# Shaping a Minibinder for MobC

The target is the plasmid mobilization relaxosome protein MobC from Arcobacteraceae.

Target sequence: MKKEELFKFRISKELKDLLESKSQYVNMSASEFLRQFISSSNINVKINNKKDLKELIWNINKIGVNINQLAHSLNYSIQMEKLDSYNYKNLINKLIIIENQLDSILEKEF

Starting binder sequence: NKEIKKAIPELLELAKKIKKLLSELLKELKEAEEEDEDPDDESEIEEKLLRIFEKYLKKIEKVRPEIKETKSEAQDLEKKVEKLEKQ

A model of the two together, with the target as the first chain:
């Protein structure tokens, strides 16, 4: 098996009693319970909040760029008083892309 | 940091506002196309679509500065968090 290292630390009596109770419930030694708990656990709450904020900012920036392009396209068509089929189809596709980006953001659990 | 938890709902509310606005625009455009009973009069449907464009451009222009302000505030918070992590 892999190398074994000795690690020692102190815990409160309350935490020790809880550890023993939990390990006894599943018929494990306290050491084995901790080994399985550590190897299976994932603690990322604070890091996830920061990652979520960065991702959301990045997505909002992309949406802002697309909104600027949409406003330009609308204004151009209004100023020219002309709406050809190609430009209209591109505008509709742009709306759908932005709506899909927004749906992706809003469906995520933060 | 609790400041991050406050900023996320503000960004999500902005996203909901934008989605509602664009979904309404798309719906009105599709409804206008479906009501076109005279394909020989393309200038009438074109004028109707351009009026819809004008209506929604005004609404979109009100949202654009809100997007810039909200993004700037969130970016400032992100920089503040990075500074604290280096300490």

Every structure and every effect on binding described here comes from computation, with nothing measured in an experiment.

## Around the target's L74 and Y88

What happens when F53Y+L57P is made in the binder's second helix? Predicted affinity is about the same, so the starting design remains the template, the best design to date on which each variant is built. The binder, however, now sits differently. Its F53 lay among the target's L74, S77, I78, L83, Y88 and L91, and its L57 against A71, L74, N75 and I78. Now Y53 meets the target's I47, L56 and F110, and P57 meets F110. Proline disrupts helices and may contribute to the move, but the two mutations cannot be separated.

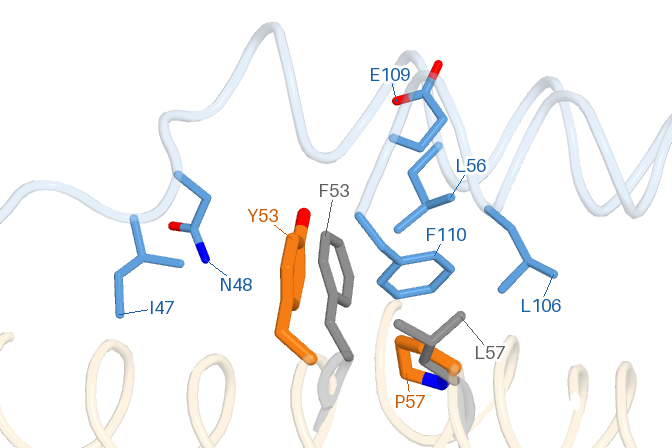
F53Y+L57P near the target's I47, L56 and F110, with the old binder laid onto the new pose, old side chains in gray, new ones in orange and target residues in blue. Only one of the repeated predictions is pictured each time, with dashes for its possible hydrogen bonds; the text counts only contacts that most of the models share.

Does reversing a charge in the first helix, with E33R, make a difference? Predicted binding hardly changes. The binder's E33 both touches the target's Y88 and hydrogen bonds to it, whereas R33 keeps only the touch. Elsewhere, the binder's N1 reaches the target's K46. The hydrogen bond appears dispensable.

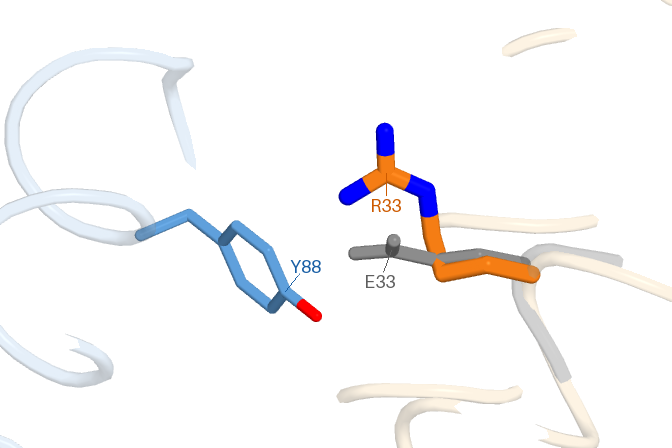
E33R beside the target's Y88.

What about L29F, one turn back along that helix? Predicted affinity falls sharply. The binder's L29 rests against the target's Y88, but with phenylalanine there the complex cannot be modelled reliably. The rigid ring may be too bulky for a space that suits leucine, though there are no dependable contacts to confirm this.

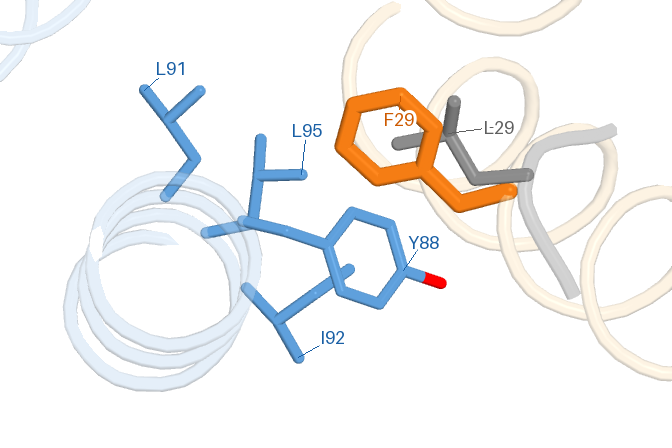
L29F with the target's Y88, L91, I92 and L95.

## Along the target's helix from I57 to N68

How does Q75E fare in the binder's second helix? Predicted affinity is higher, and this variant becomes the template. Glutamate lies against the target's I57 just as glutamine did, and the only added contact is between the binder's I18 and the target's I63. A negative charge might suit this lysine-rich stretch of MobC, but no salt bridge forms at position 75, and the contacts leave the gain largely unexplained.

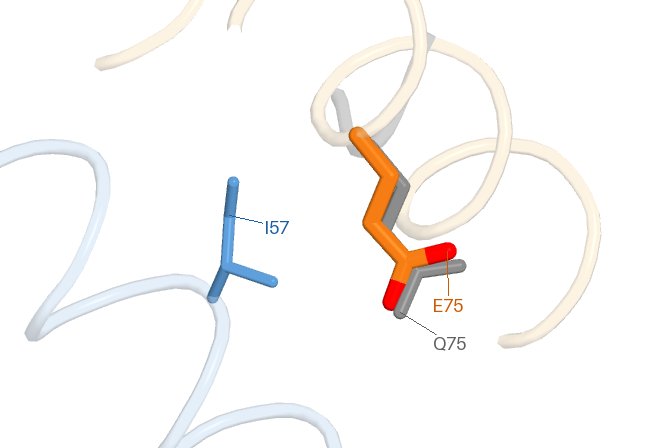
Q75E beside the target's I57.

Can V63T, which exchanges a methyl group for a hydroxyl in the same helix, matter? It is predicted to weaken binding greatly. The binder's V63 makes no lasting contact with MobC, and T63 only grazes the target's I67. Yet the binder's I18 loses the target's I63 and I67, and its L22 also loses I67, while new contacts form with the target's I60, I78 and L83. A polar group here probably disturbs the hydrophobic packing that positions the binder's two helices.

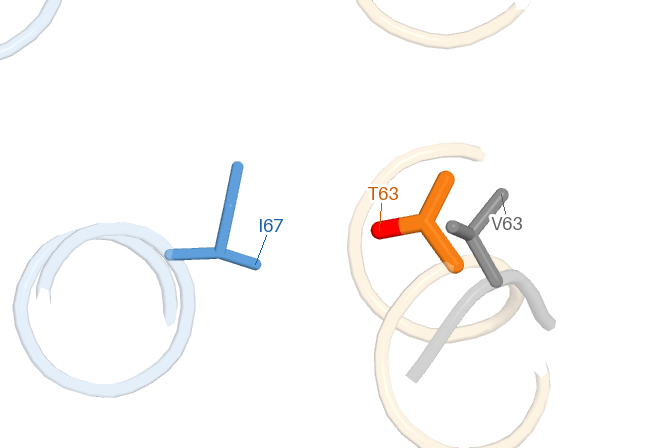
V63T near the target's I67.

What follows from L22V+R64F, one mutation in each helix? Predicted binding is weaker. The binder's L22 touches the target's I67, L95 and I98, whereas the shorter V22 touches only E99. The binder's R64 hydrogen bonds to the target's N68 and lies against N68 and A71, but F64 cannot make that bond and shifts to G64 and I67. The salt bridge from the binder's K19 to the target's E99 also goes. This variant alone cannot tell us which mutation is responsible.

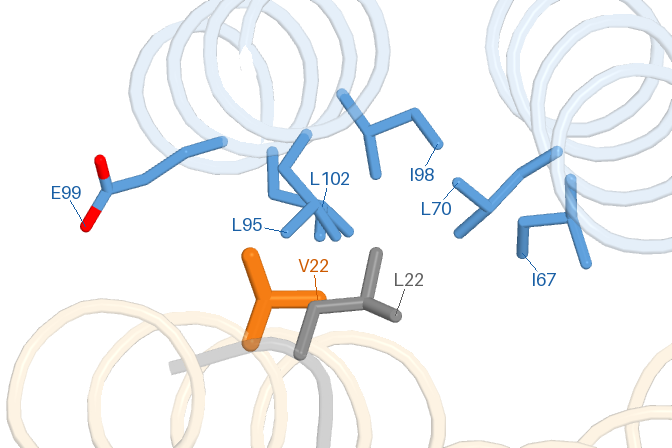
L22V, one of the pair, with the target's I67, L95, I98 and E99.

Is arginine interchangeable with lysine in the second-helix mutation K71R? Predicted affinity is lower. Both side chains touch the target's N61 and hydrogen bond to it, so the contacts offer no explanation. Keeping the charge and the partner does not guarantee the same result.

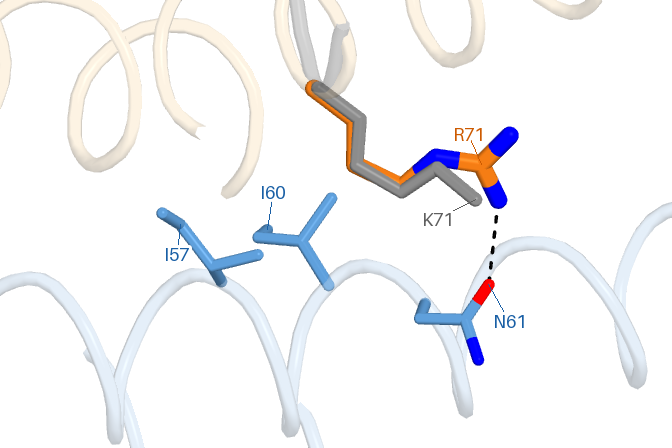
K71R with the target's I57, I60 and N61.

## The charged patches at E99 and K50

What does K19R+E46Q do, again changing both helices? Predicted affinity rises, and both mutations enter the template. The binder's R19 keeps lysine's salt bridges to the target's E99 and D103 and its contacts with L102, D103 and L106, while also lying against E99. Like the glutamate before it, the binder's Q46 touches the target's K82 and L83 and hydrogen bonds to the L83 backbone. The binder's S23 now bonds to the target's E99 through the backbone, and its I18 loses I63. Arginine's broad charged tip plausibly suits the two acids, but either mutation could account for the gain.

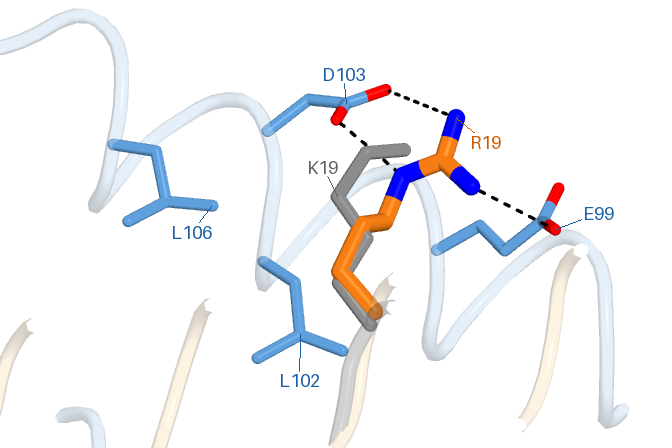
K19R, one of the pair, with the target's E99, L102, D103 and L106.

And if a charge in the second helix gives way to a hydrocarbon, in E78I? Predicted binding is stronger, so this mutation is carried forward too. The binder's E78 lay against the target's K54 and I57 without forming a salt bridge. Isoleucine instead meets L53 and K54, and the binder's I4 and A7 also gain contacts around the target's K50 and L53. The likely benefit is a fuller hydrophobic cluster around L53. A nearby lysine need not call for an acid, since much of its side chain is nonpolar.

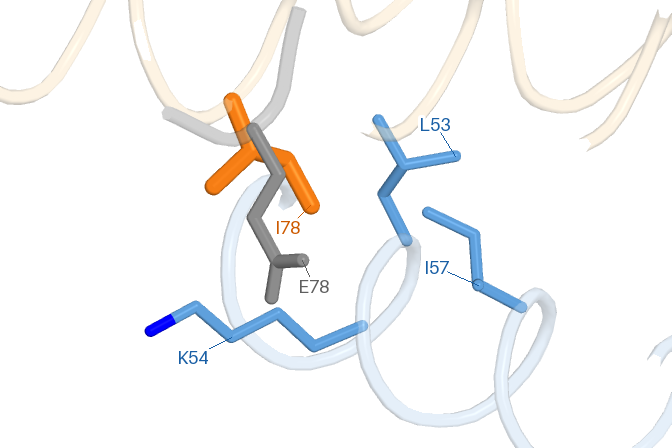
E78I with the target's L53, K54 and I57.

Does trimming the start of the first helix with I4V have an effect? Predicted affinity holds steady, and the template keeps isoleucine. Valine still touches the target's N49 and L53 but no longer reaches K50, a contact that seems to add little.

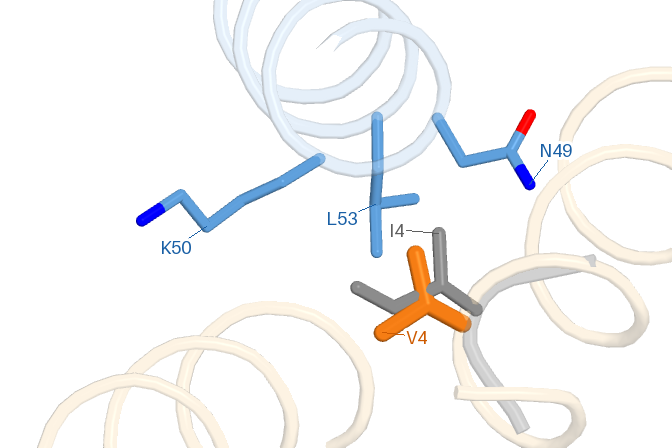
I4V with the target's N49, K50 and L53.

## The middle of the interface

How does the second helix take L57V? Predicted binding is essentially unchanged. The binder's L57 spans the target's A71, L74, N75 and I78, while valine reaches only L74 and I78. Among other shifts, the binder's E61 gains a hydrogen bond to the target's N75, and its L50 reaches L83. Keeping the two large hydrophobic partners may be enough, perhaps helped by these additions.

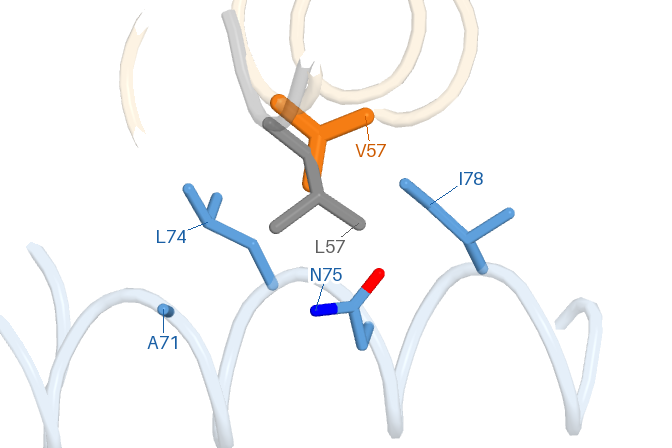
L57V with the target's A71, L74, N75 and I78.

What does R64F do by itself? Predicted affinity is far lower. Once again the binder gives up its hydrogen bond to the target's N68 and its contacts with N68 and A71, and the ring settles against G64 and I67. Some contacts appear elsewhere, but the binder's A15 loses the target's L106, and its L22 loses I67 and L95. This spot seems to need a flexible polar side chain that can reach the asparagine, while a ring may unsettle the packing across both helices.

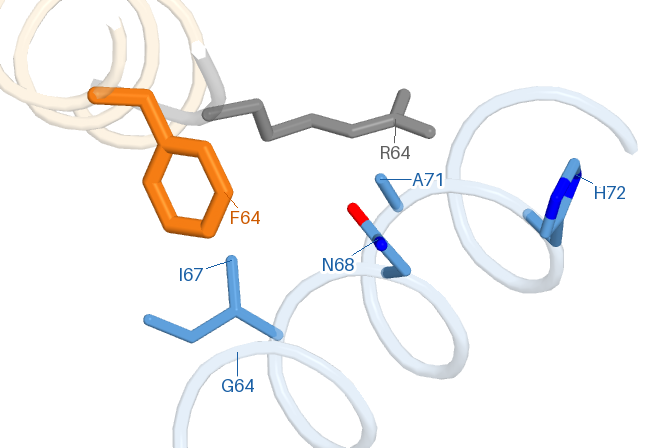
R64F with the target's G64, I67, N68 and A71.

And L22V by itself? Predicted affinity stays about level. In the binder's first helix, valine keeps the target's L95, loses I67 and I98, and picks up E99, while the binder's L26 also reaches L95, perhaps compensating. The two single mutations point to R64F as the likely cause of the earlier pair's loss, although that pair was made on an older template.

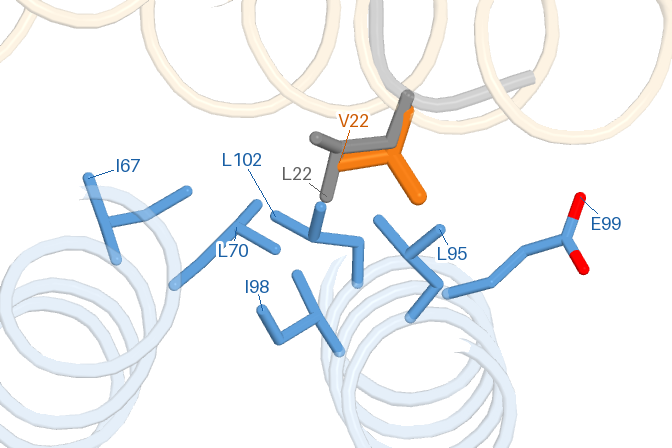
L22V with the target's I67, L95, I98 and E99.

## The binder's outer surface and the target's N61 and L95

What comes of P65A+L84E, both in the second helix? There is no appreciable change in predicted binding. Neither binder position engages MobC consistently, before or after. Contacts shuffle elsewhere, with the binder's L22 losing the target's I67 and L95 and its L26 gaining L95, but to no evident net effect.

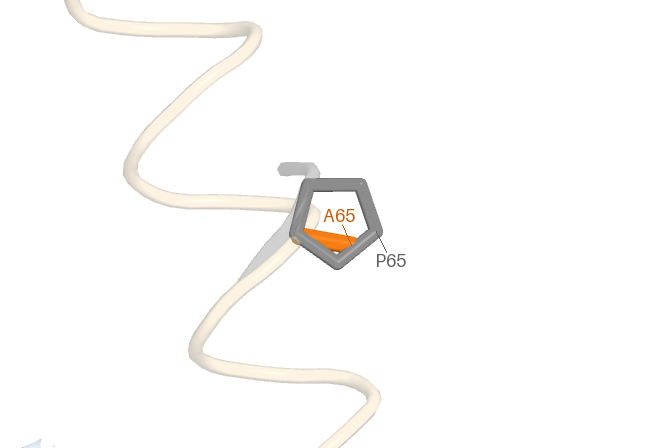
P65A, with no target residue close enough to be drawn.

How about I67M+K71A, a turn apart on that helix? The pair is predicted to weaken binding. The binder's I67 sits against the target's G64 and I67, whereas methionine moves to I60. The binder's K71 touches the target's I57 and N61 and hydrogen bonds to N61, but alanine only brushes I57 and I60. Losing either the isoleucine's fit or the lysine's reach could explain the drop.

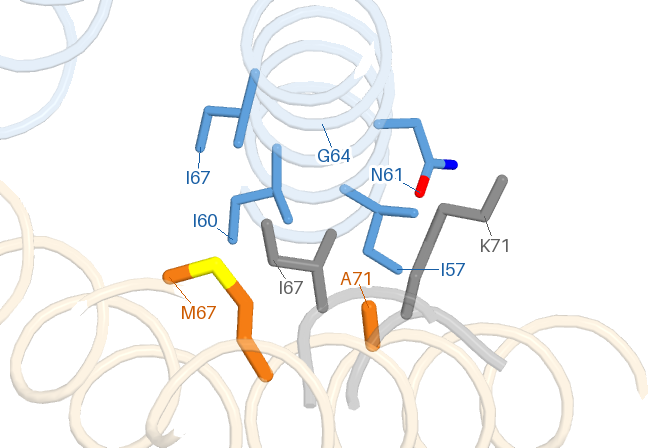
I67M+K71A with the target's I57, I60, N61, G64 and I67.

Does L22V+R51K, with its second mutation in the second helix, change the picture? Predicted affinity is much the same as the template's. The binder's V22 again touches the target's L95 and E99, with its L26 joining in at L95. Neither arginine nor lysine at binder position 51 holds a contact with MobC, so this closely repeats L22V alone.

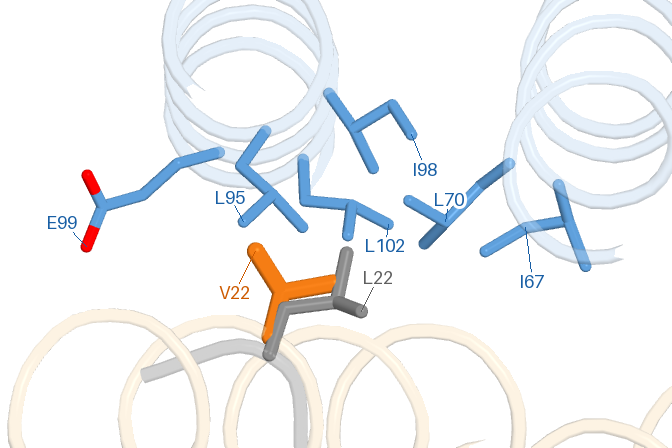
L22V, one of the pair, with the target's I67, L95, I98 and E99.

What of the charge reversal E37K, in the loop joining the binder's helices? Predicted binding neither strengthens nor weakens noticeably. Neither side chain stays in touch with the target, which probably explains the indifference to charge.

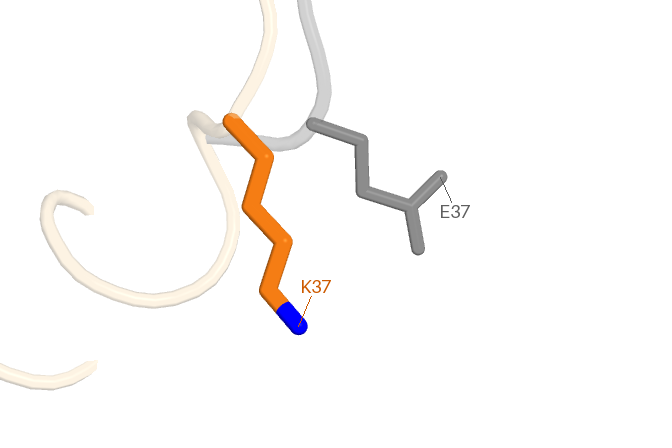
E37K, with no target residue near enough to be shown.

## The acidic pair and the pocket beside L74

What does S23R bring to the first helix? Predicted affinity barely moves. In place of serine's backbone hydrogen bond to the target's E99, arginine forms salt bridges with both E99 and D103. But the binder's R19 loses its own bridge to E99 and its close fit against both acids. The two arginines appear to compete for the same partners.

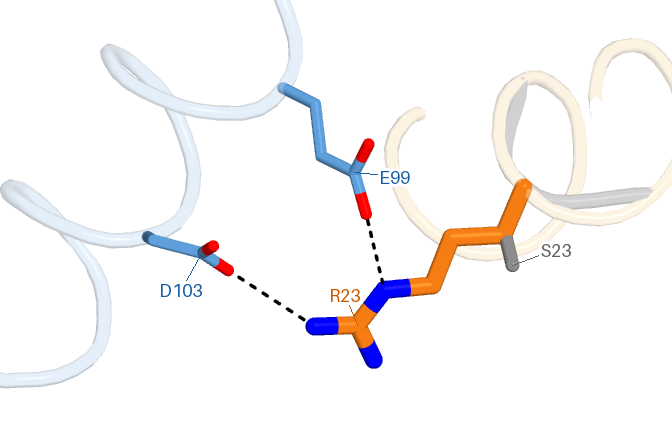
S23R with the target's E99 and D103.

What happens when the second helix takes F53M? Predicted binding is comparable, and the template keeps phenylalanine. Methionine retains the target's L74 and L83 but gives up S77, I78, Y88 and L91. The contacts do not explain why so much can be lost without cost, though a flexible hydrophobic chain may fill the essential part of the pocket.

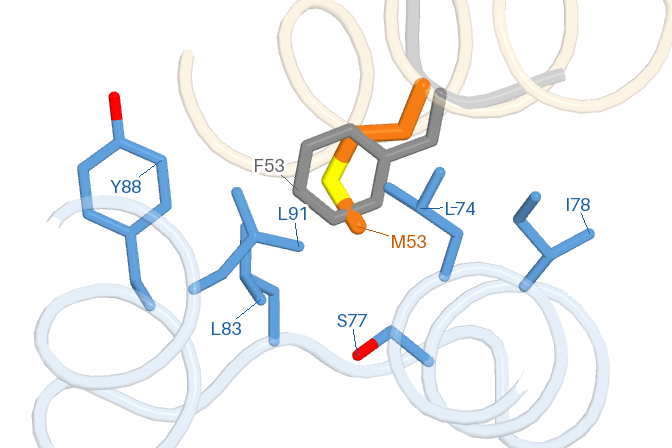
F53M with the target's L74, S77, I78, L83, Y88 and L91.

## What MobC wants from a binder

The best design carries K19R+E46Q+Q75E+E78I. Its predicted affinity is far higher than the starting design's, and its interface is modelled with confidence.

Final binder sequence: NKEIKKAIPELLELAKKIRKLLSELLKELKEAEEEDEDPDDESEIQEKLLRIFEKYLKKIEKVRPEIKETKSEAEDLIKKVEKLEKQ

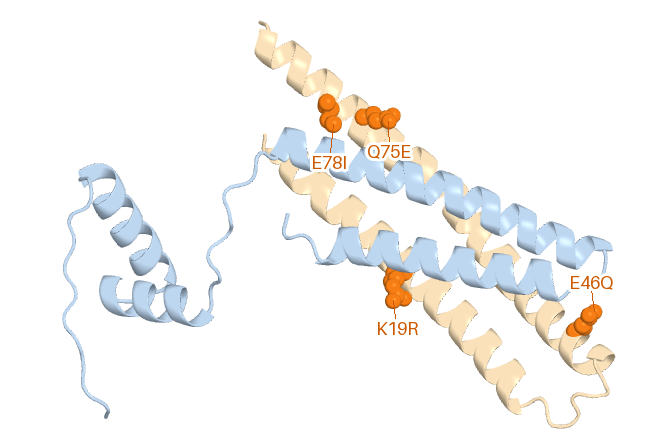
The whole final complex, with the target in pale blue, the binder in pale orange and the side chains that differ from the start as orange spheres.

The predictions favor two helices covering a long hydrophobic surface. The binder's I8, L11, L12, I18, L22, L25 and L26 lie along the target's L53, L56, I67, I92, L95, L102 and F110, although of these binder residues only L22 was varied. At one end, isoleucine at binder position 78 joins the cluster around the target's L53. At the other, the binder's L29 meets Y88, and hydrophobic side chains at 53 and 57 cover L74. Valine is tolerated at binder positions 4, 22 and 57, and methionine at 53.

Among polar contacts, the predictions favor the binder's R64 for the target's N68 and its K71 for N61. They also favor glutamate at binder position 75, and R19 facing the target's E99 and D103, tested only together with Q46. The binder's E82 and E85, neither of them varied, form salt bridges with the target's K50.

The mutations to avoid, by these predictions, are above all phenylalanine at binder position 29 or 64 and threonine at 63, where valine seems to support the interface from behind. K71R and the pair I67M+K71A also lower predicted affinity, while a second arginine aimed at the acidic pair brings no predicted gain.